# Designing a nanobody against ribonuclease VapC

The target is ribonuclease VapC from Treponema.

Target sequence: MKAIYLLDTNVISEFAKKIPNEHVLERYYANETRCAIPAVVWQELIYGLEKMPEGKGRCIVADAIENLRSNMDIIPYDAFAAGICGELLARCDAAGTPSSYADTQIAAIAVANNMILVTHNERDFAALCKISMLKIEDWAR

Starting nanobody, numbered sequentially along the chain: EVQLVESGGGVVQPGGSLRLSCVASRISDSLANMAWYRQTPGNQRDWLATIIIDGSTFYADSVKGRFTVSRDNAKNTVYLQMNSLRPEDTALYYCRDFLFGYWGQGTLVTVSS

The predicted pose of the binder on its target:
């Protein structure tokens, strides 16, 4: 089945909480086979892991990350997405609302693959939504 | 590493009931957030139900009202009570660690006359 939802880091982090947001869980389970993560989010997860000191905590996070990789597609940041990202960065600059490289790369992957970005941080992507075809949803509501 | 063991499967007539169990072995006395899935040959595993550590439960539409997930923390066990069973419920049933995690071995449920 083709993925239609692209999950931001803050959505992935919800699953690590002791008591996750029930709306996020309900939406995830209803759409489990249609979710993917962008390579940029994967990068953020690996970076976070590599910063952790050796110990039991690091091992738990490493296991969670490996299990995530086994259960979800990782959508690449390829040349097509990079082209879109360059355009989006320029459009945001021209509008006087610059966007971070990481957020714009995530948005570009979503646009390039005609996916809906799922995030708790709608504010971080508001500028990008105004100047692009980016669609977002907040599953915590 | 948590190992999960499902049990309670068997053969039952349409309209019957079964209770499946999922026990964590070897590593922890407590189960956190757990989910039940089922799989028929040639198909993806279908999510059925989830129970959160606080006791909250969530169900797929296909099983709402017929299946109930519960937990017994003293026994480190999660249950799936299946009522009003139908032939289409015939499948291999799995429990899974919620955190993107480990699958159990599965327990077979066959619903036939």
């Amino acid at each position: 089945m083709k993925a239609i939802y692209l999950l931001d880091t803050n959505v992935i982090s919800e699953f690590a909480k002791k008591i996750p947001n029930e709306h996020v869980l309900e939406r995830y389970y209803a759409n489990e086979t249609r979710c993917a993560i962008p390579a940029v989010v994967w990068q953020e997860l690996i970076y976070g892991l590599e910063k952790m000191p050796e110990g039991k905590g690091r091992c738990i996070v490493a296991d969670a990350i490996e299990n995530l990789r086994s259960n979800m597609d990782i959508i690449p940041y390829d040349a097509f997405a990079a082209g879109i990202c360059g355009e989006l960065l320029a459009r945001c600059d021209a509008a006087g609302t610059p966007s971070s490289y990481a957020d714009t790369q995530i948005a570009a992957i979503a646009v390039a693959n005609n996916m809906i970005l799922v995030t708790h941080n709608e504010r971080d992507f508001a500028a990008l939504c105004k100047i692009s075809m980016l669609k977002i949803e907040d599953w915590a509501r | 590493e948590v190992q999960l063991v499902e049990s309670g499967g068997g053969v039952v007539q349409p309209g019957g009931s079964l209770r499946l169990s999922c026990v964590a072995s070897r590593i922890s006395d407590s189960l956190a957030n757990m989910a039940w899935y089922r799989q028929t040959p040639g198909n993806q595993r279908d999510w059925l139900a989830t129970i959160i550590i606080d006791g909250s439960t969530f169900y797929a539409d296909s099983v709402k009202g017929r299946f109930t997930v519960s937990r017994d923390n003293a026994k480190n066990t999660v249950y799936l009570q299946m009522n009003s069973l139908r032939p289409e419920d015939t499948a291999l049933y799995y429990c899974r660690d919620f955190l993107f995690g480990y699958w159990g071995q599965g327990t077979l449920v066959t619903v036939s006359s």

Every structure and binding outcome here comes from computation, not experiment.

## Around the target's L25, Y29 and E32

Trial 1 makes F58→L in the binder's CDR2, where F58 rests on target E22 and L25. Can you tell whether this compromises binding?

Result: It doesn't; predicted binding strengthens. Leucine keeps L25, and binder L99 gains a backbone hydrogen bond to target N67, so the smaller side chain may let the nanobody settle differently. This variant becomes the parent, the best design so far.

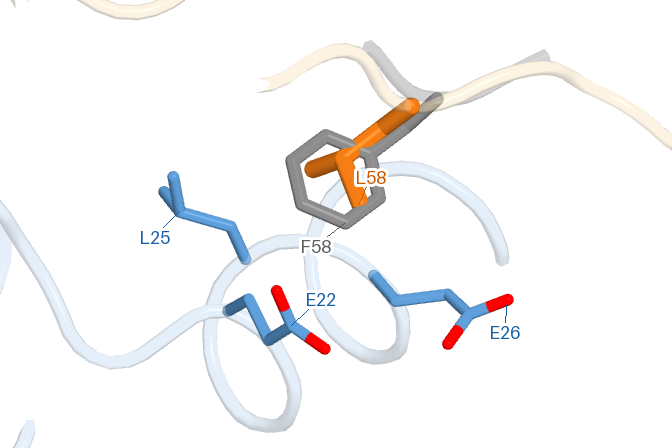
F58→L beside target E22, L25 and E26, with the old side chain gray, the new one orange and target residues blue. Dashes in these pictures mark polar contacts in a single prediction; a bond that most other predictions lack is treated as absent in the text.

Trial 2 makes F98→N/L99→T in CDR3. F98 lies against target F15, L25, Y28 and Y29, while L99 touches A64 and bonds to N67. Is binding gained or reduced?

Result: Sharply reduced, in the prediction, with no reliable pose. Small polar residues probably cannot cover this hydrophobic patch, though the two effects cannot be separated.

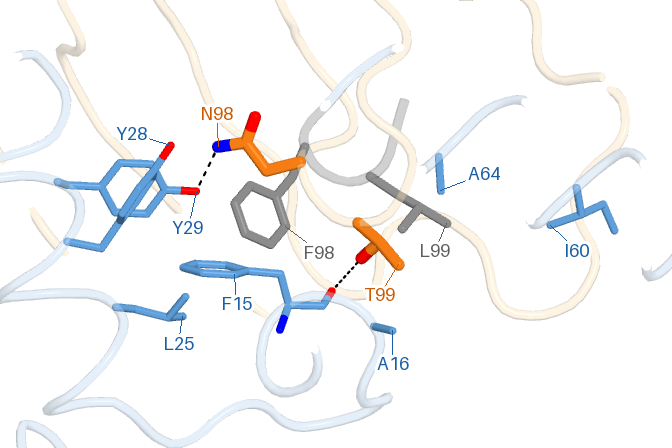
F98→N/L99→T near target F15, L25, Y29 and A64.

Trial 3 makes I52→T/F98→L, replacing CDR2's I52, which touches target L25, and the ring in that same patch. Would you expect this to destabilise the complex?

Result: Yes, it is likely much destabilised, and no dependable pose emerges. Both mutations remove nonpolar surface near L25, and either could be responsible.

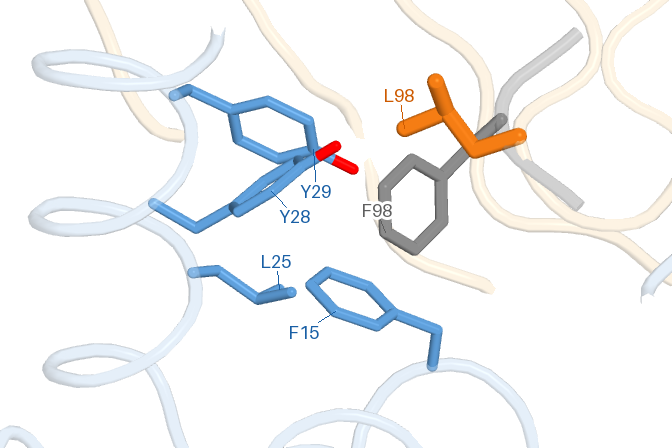
F98→L among target F15, L25, Y28 and Y29.

Trial 4 makes A35→V in CDR1, where alanine touches target Y29. How does this variant fare against the parent?

Result: It is predicted to fare about equally. Valine still meets Y29, and binder F98 gains target P20, but other contacts slip away, so the extra bulk seems to buy nothing. The parent stays.

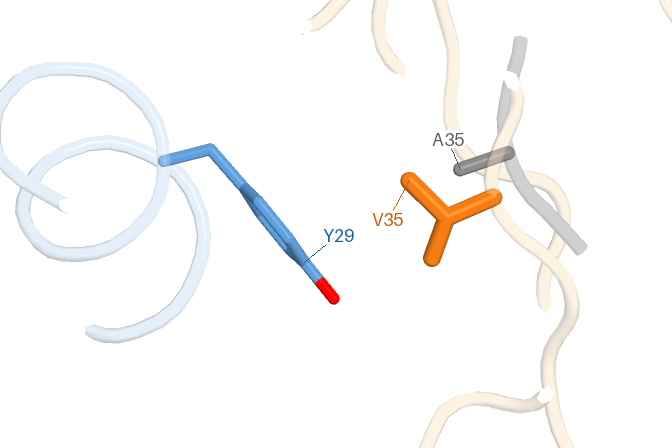
A35→V beside target Y29.

Trial 5 makes D29→E/R96→H. CDR1's D29 grazes target K56, while CDR3's R96 forms a salt bridge with E32 and a hydrogen bond with N71. Does the pair improve binding, or is it a liability?

Result: It is a predicted liability, leaving no trustworthy pose. Histidine is shorter than arginine and mostly uncharged, which may matter, but D29→E could also contribute.

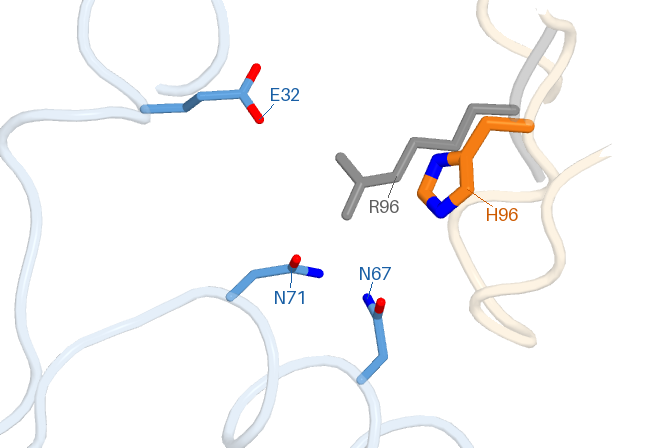
R96→H near target E32, N67 and N71.

Trial 6 makes I52→W, where the binder's isoleucine sits against target L25. In which direction does binding move?

Result: Steeply downward, by prediction. No convincing pose is found, suggesting that tryptophan is too large for this space.

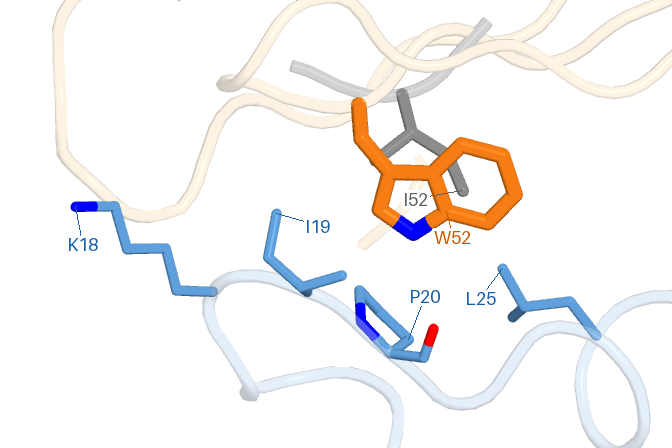
I52→W near target K18, I19, P20 and L25.

## The target's D63 helix and I19 loop

Trial 7 makes D54→N/F100→R. CDR2's D54 touches target I19, and CDR3's F100 lies on I60 and D63. Can you tell whether binding is compromised?

Result: It isn't; modelled binding improves. N54 keeps I19, while R100 keeps both contacts and adds a salt bridge to D63. A long, positive side chain plausibly suits this mixed nonpolar and acidic surface, though N54 may help too. Both mutations enter the parent.

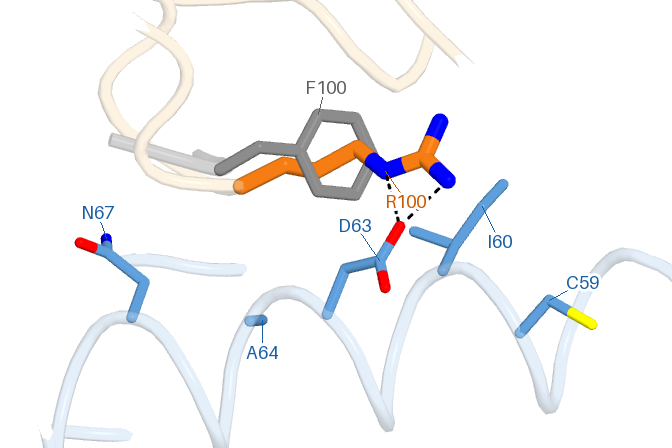
F100→R near target I60, D63, A64 and N67.

Trial 8 makes I52→W/R100→F. Binder I52 now touches target I19, E22 and L25, and R100 pairs with D63. Is binding gained or reduced?

Result: Predicted binding is greatly reduced, with no reliable pose. Tryptophan did this alone in trial 6, so it is the likelier cause.

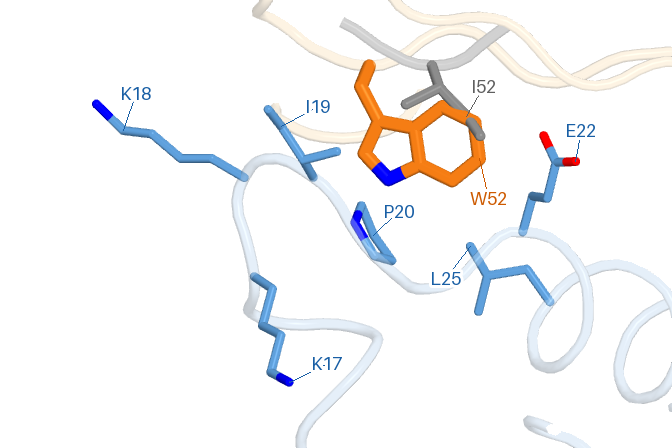
I52→W near target I19, E22 and L25.

Trial 9 makes R100→S/G101→E in CDR3, replacing the partner of target I60 and D63 and a glycine that brushes N67. Would you expect a less stable complex?

Result: Yes, likely far less stable. S100 only skims N67, and E101 lands near target E66. Lost contacts and repulsion between like charges may both contribute.

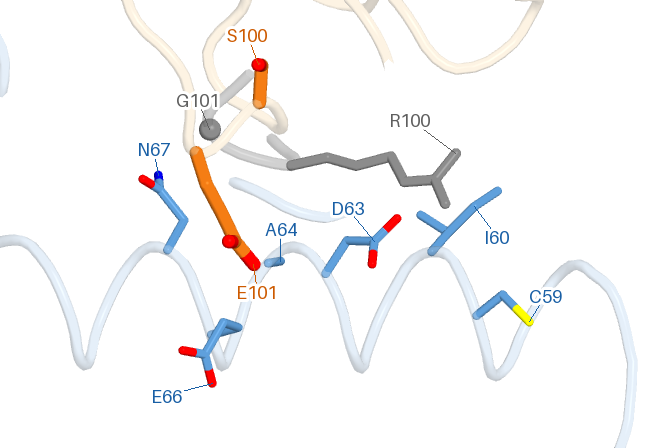
R100→S/G101→E near target I60, D63, E66 and N67.

Trial 10 makes N54→G/R100→N, changing the binder residues that touch target I19 and I60/D63, respectively. How does this compare with the parent?

Result: It fares much worse in the model. G54 makes no lasting contact and N100 hardly reaches I60, so two parts of the interface appear to loosen together.

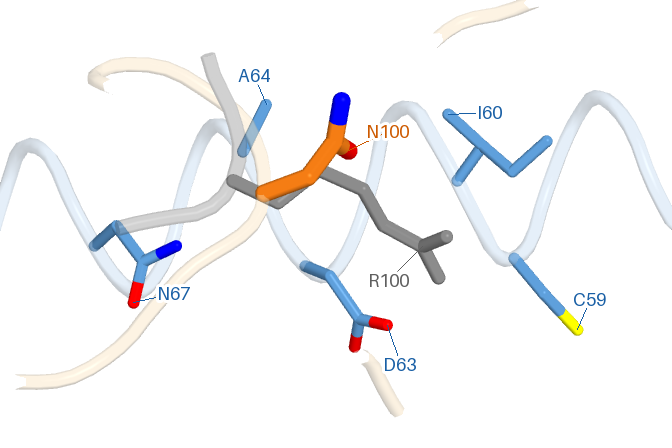
R100→N near target I60, D63 and N67.

Trial 11 makes R100→N alone, again where arginine meets target I60 and D63. Is this an improvement or a liability?

Result: A predicted liability. Short, neutral asparagine only brushes D63 and N67. The drop is smaller than in trial 10, suggesting that N54→G carried its own cost. The parent from trial 7 remains.

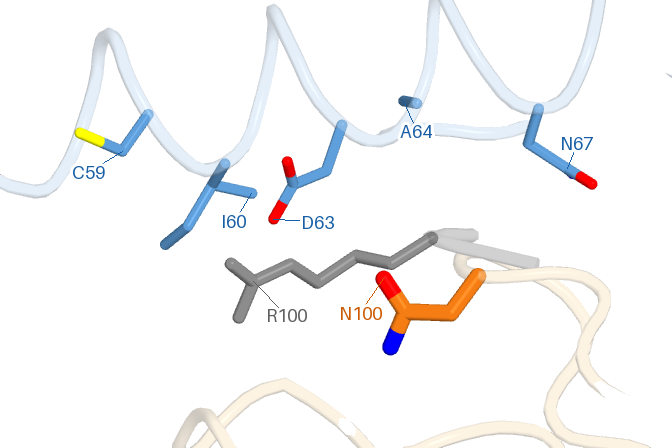
R100→N beside target I60, D63 and N67.

## The base of CDR3

Trial 12 makes R96→K, where the binder's arginine forms a salt bridge with target E32 and a hydrogen bond with N67. Which way does binding go?

Result: Strongly upward, by prediction. Lysine loses both bonds and only grazes N67 and N71, while binder I52 gains target P20 and binder Y102 packs against D63. These contacts do not readily explain so large a gain. K96 joins the parent.

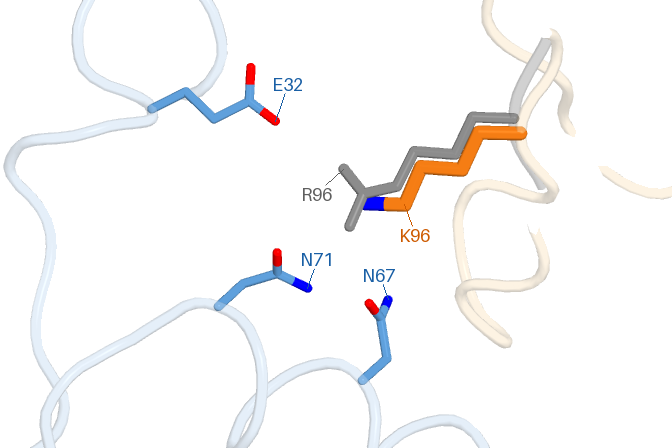
R96→K near target E32, N67 and N71.

Trial 13 makes F98→Y. The binder's ring touches target F15, L25 and Y29, and its backbone bonds to N67. Can you tell whether this compromises binding?

Result: Yes, predicted binding is badly compromised. Tyrosine keeps those contacts, but binder I53 loses target I19 and R100 loses its salt bridge. The added hydroxyl may be costly to bury in a hydrophobic patch.

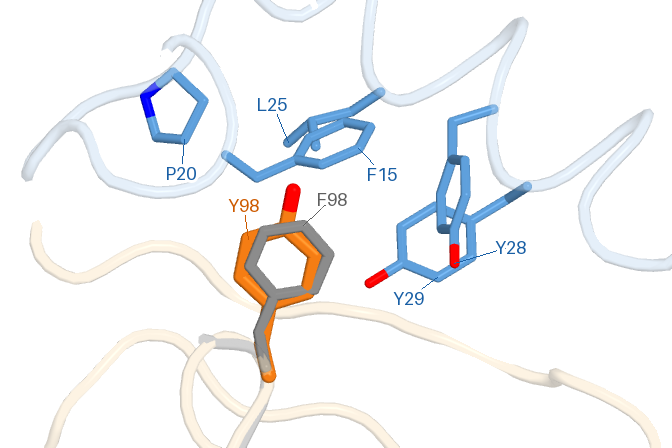
F98→Y among target F15, P20, L25, Y28 and Y29.

## CDR2 and the tip of CDR3

Trial 14 makes T50→M/I53→S in CDR2. T50 touches and hydrogen-bonds to target Y29, while I53 rests on K18 and I19. Is binding gained or reduced?

Result: Gained, in the prediction, although R100's salt bridge disappears. M50 spans L25 and Y29, and S53 hydrogen-bonds to the K18 backbone. Wider nonpolar cover, the new bond or both may account for it. The parent takes both mutations.

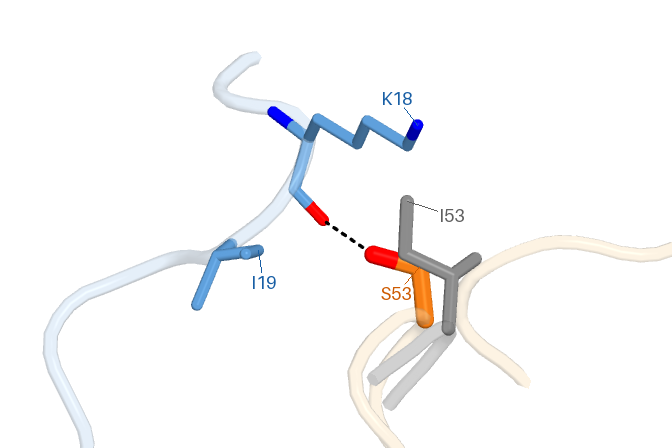
I53→S beside target K18 and I19.

Trial 15 makes I52→T/L99→M. Binder I52 touches target I19, E22 and L25, while L99 touches A16 and A64 and bonds to N67. Would you expect the complex to be destabilised?

Result: Yes, likely by a wide margin. M99 preserves leucine's contacts, whereas T52 merely skims K18 and P20. That points toward position 52, without isolating it.

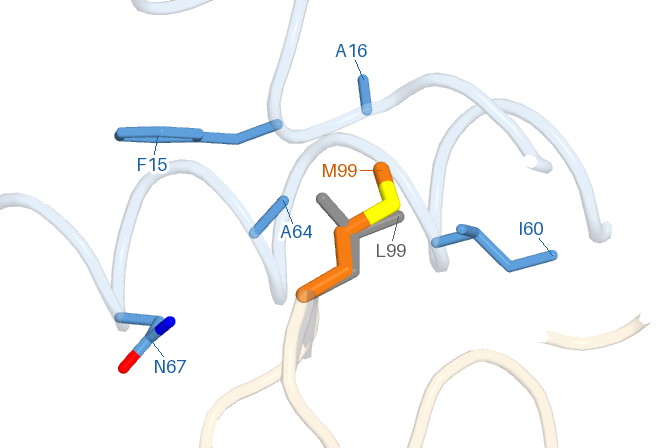
L99→M near target F15, A16, A64 and N67.

Trial 16 makes L58→H/R100→N. Binder L58 lies on target L25 and E26, and R100 on I60 and D63. How does this variant fare against the parent?

Result: Far worse by prediction, with no dependable pose. R100→N was already costly alone, and a polar ring beside L25 may add to the loss.

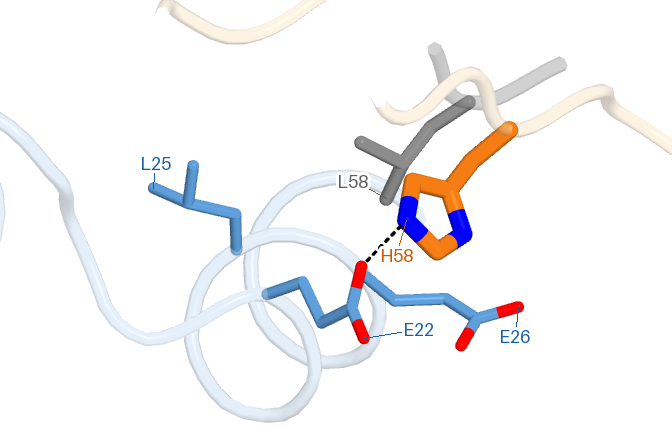
L58→H near target E22, L25 and E26.

## What the target wants

The best design comes from trial 14 and carries T50→M/I53→S/D54→N/F58→L/R96→K/F100→R. It is predicted to bind far better than the start, with a confidently modelled interface.

Final sequence: EVQLVESGGGVVQPGGSLRLSCVASRISDSLANMAWYRQTPGNQRDWLAMIISNGSTLYADSVKGRFTVSRDNAKNTVYLQMNSLRPEDTALYYCKDFLRGYWGQGTLVTVSS

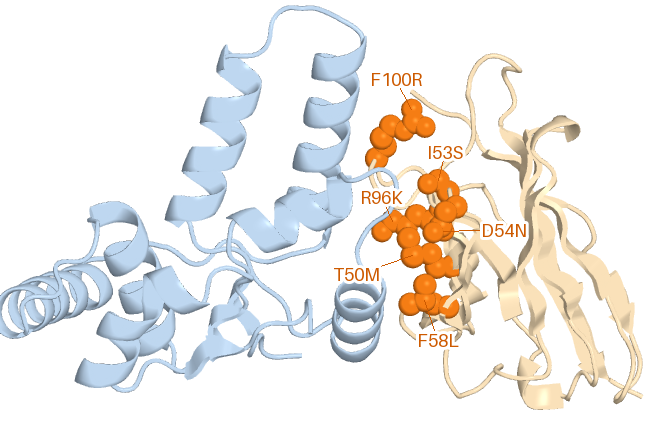
The final complex, with the target pale blue, the binder pale orange and side chains that differ from the start as orange spheres.

The predictions favor nonpolar cover for target F15, L25, Y28 and Y29: phenylalanine at binder 98, isoleucine at 52 and leucine at 58, supported by M50 and framework W47. Binder L99 covers target A16 and A64, and the backbones of 98 and 99 bond to N67.

Around this core, they favor lysine over arginine at binder 96 and a long side chain such as arginine at 100, reaching target I60 and D63 even without a salt bridge. Small polar binder residues, N33, S53 and N54, meet the target's K18–I19 loop, while binder Y37 and Y102 hydrogen-bond to target E32 and D63.

The predictions argue against tryptophan at binder 52, tyrosine at 98 and asparagine at 100. On the weaker evidence of paired mutations, they also discourage shrinking 52, 54 or 98, and placing an acid at 101 beside target E66.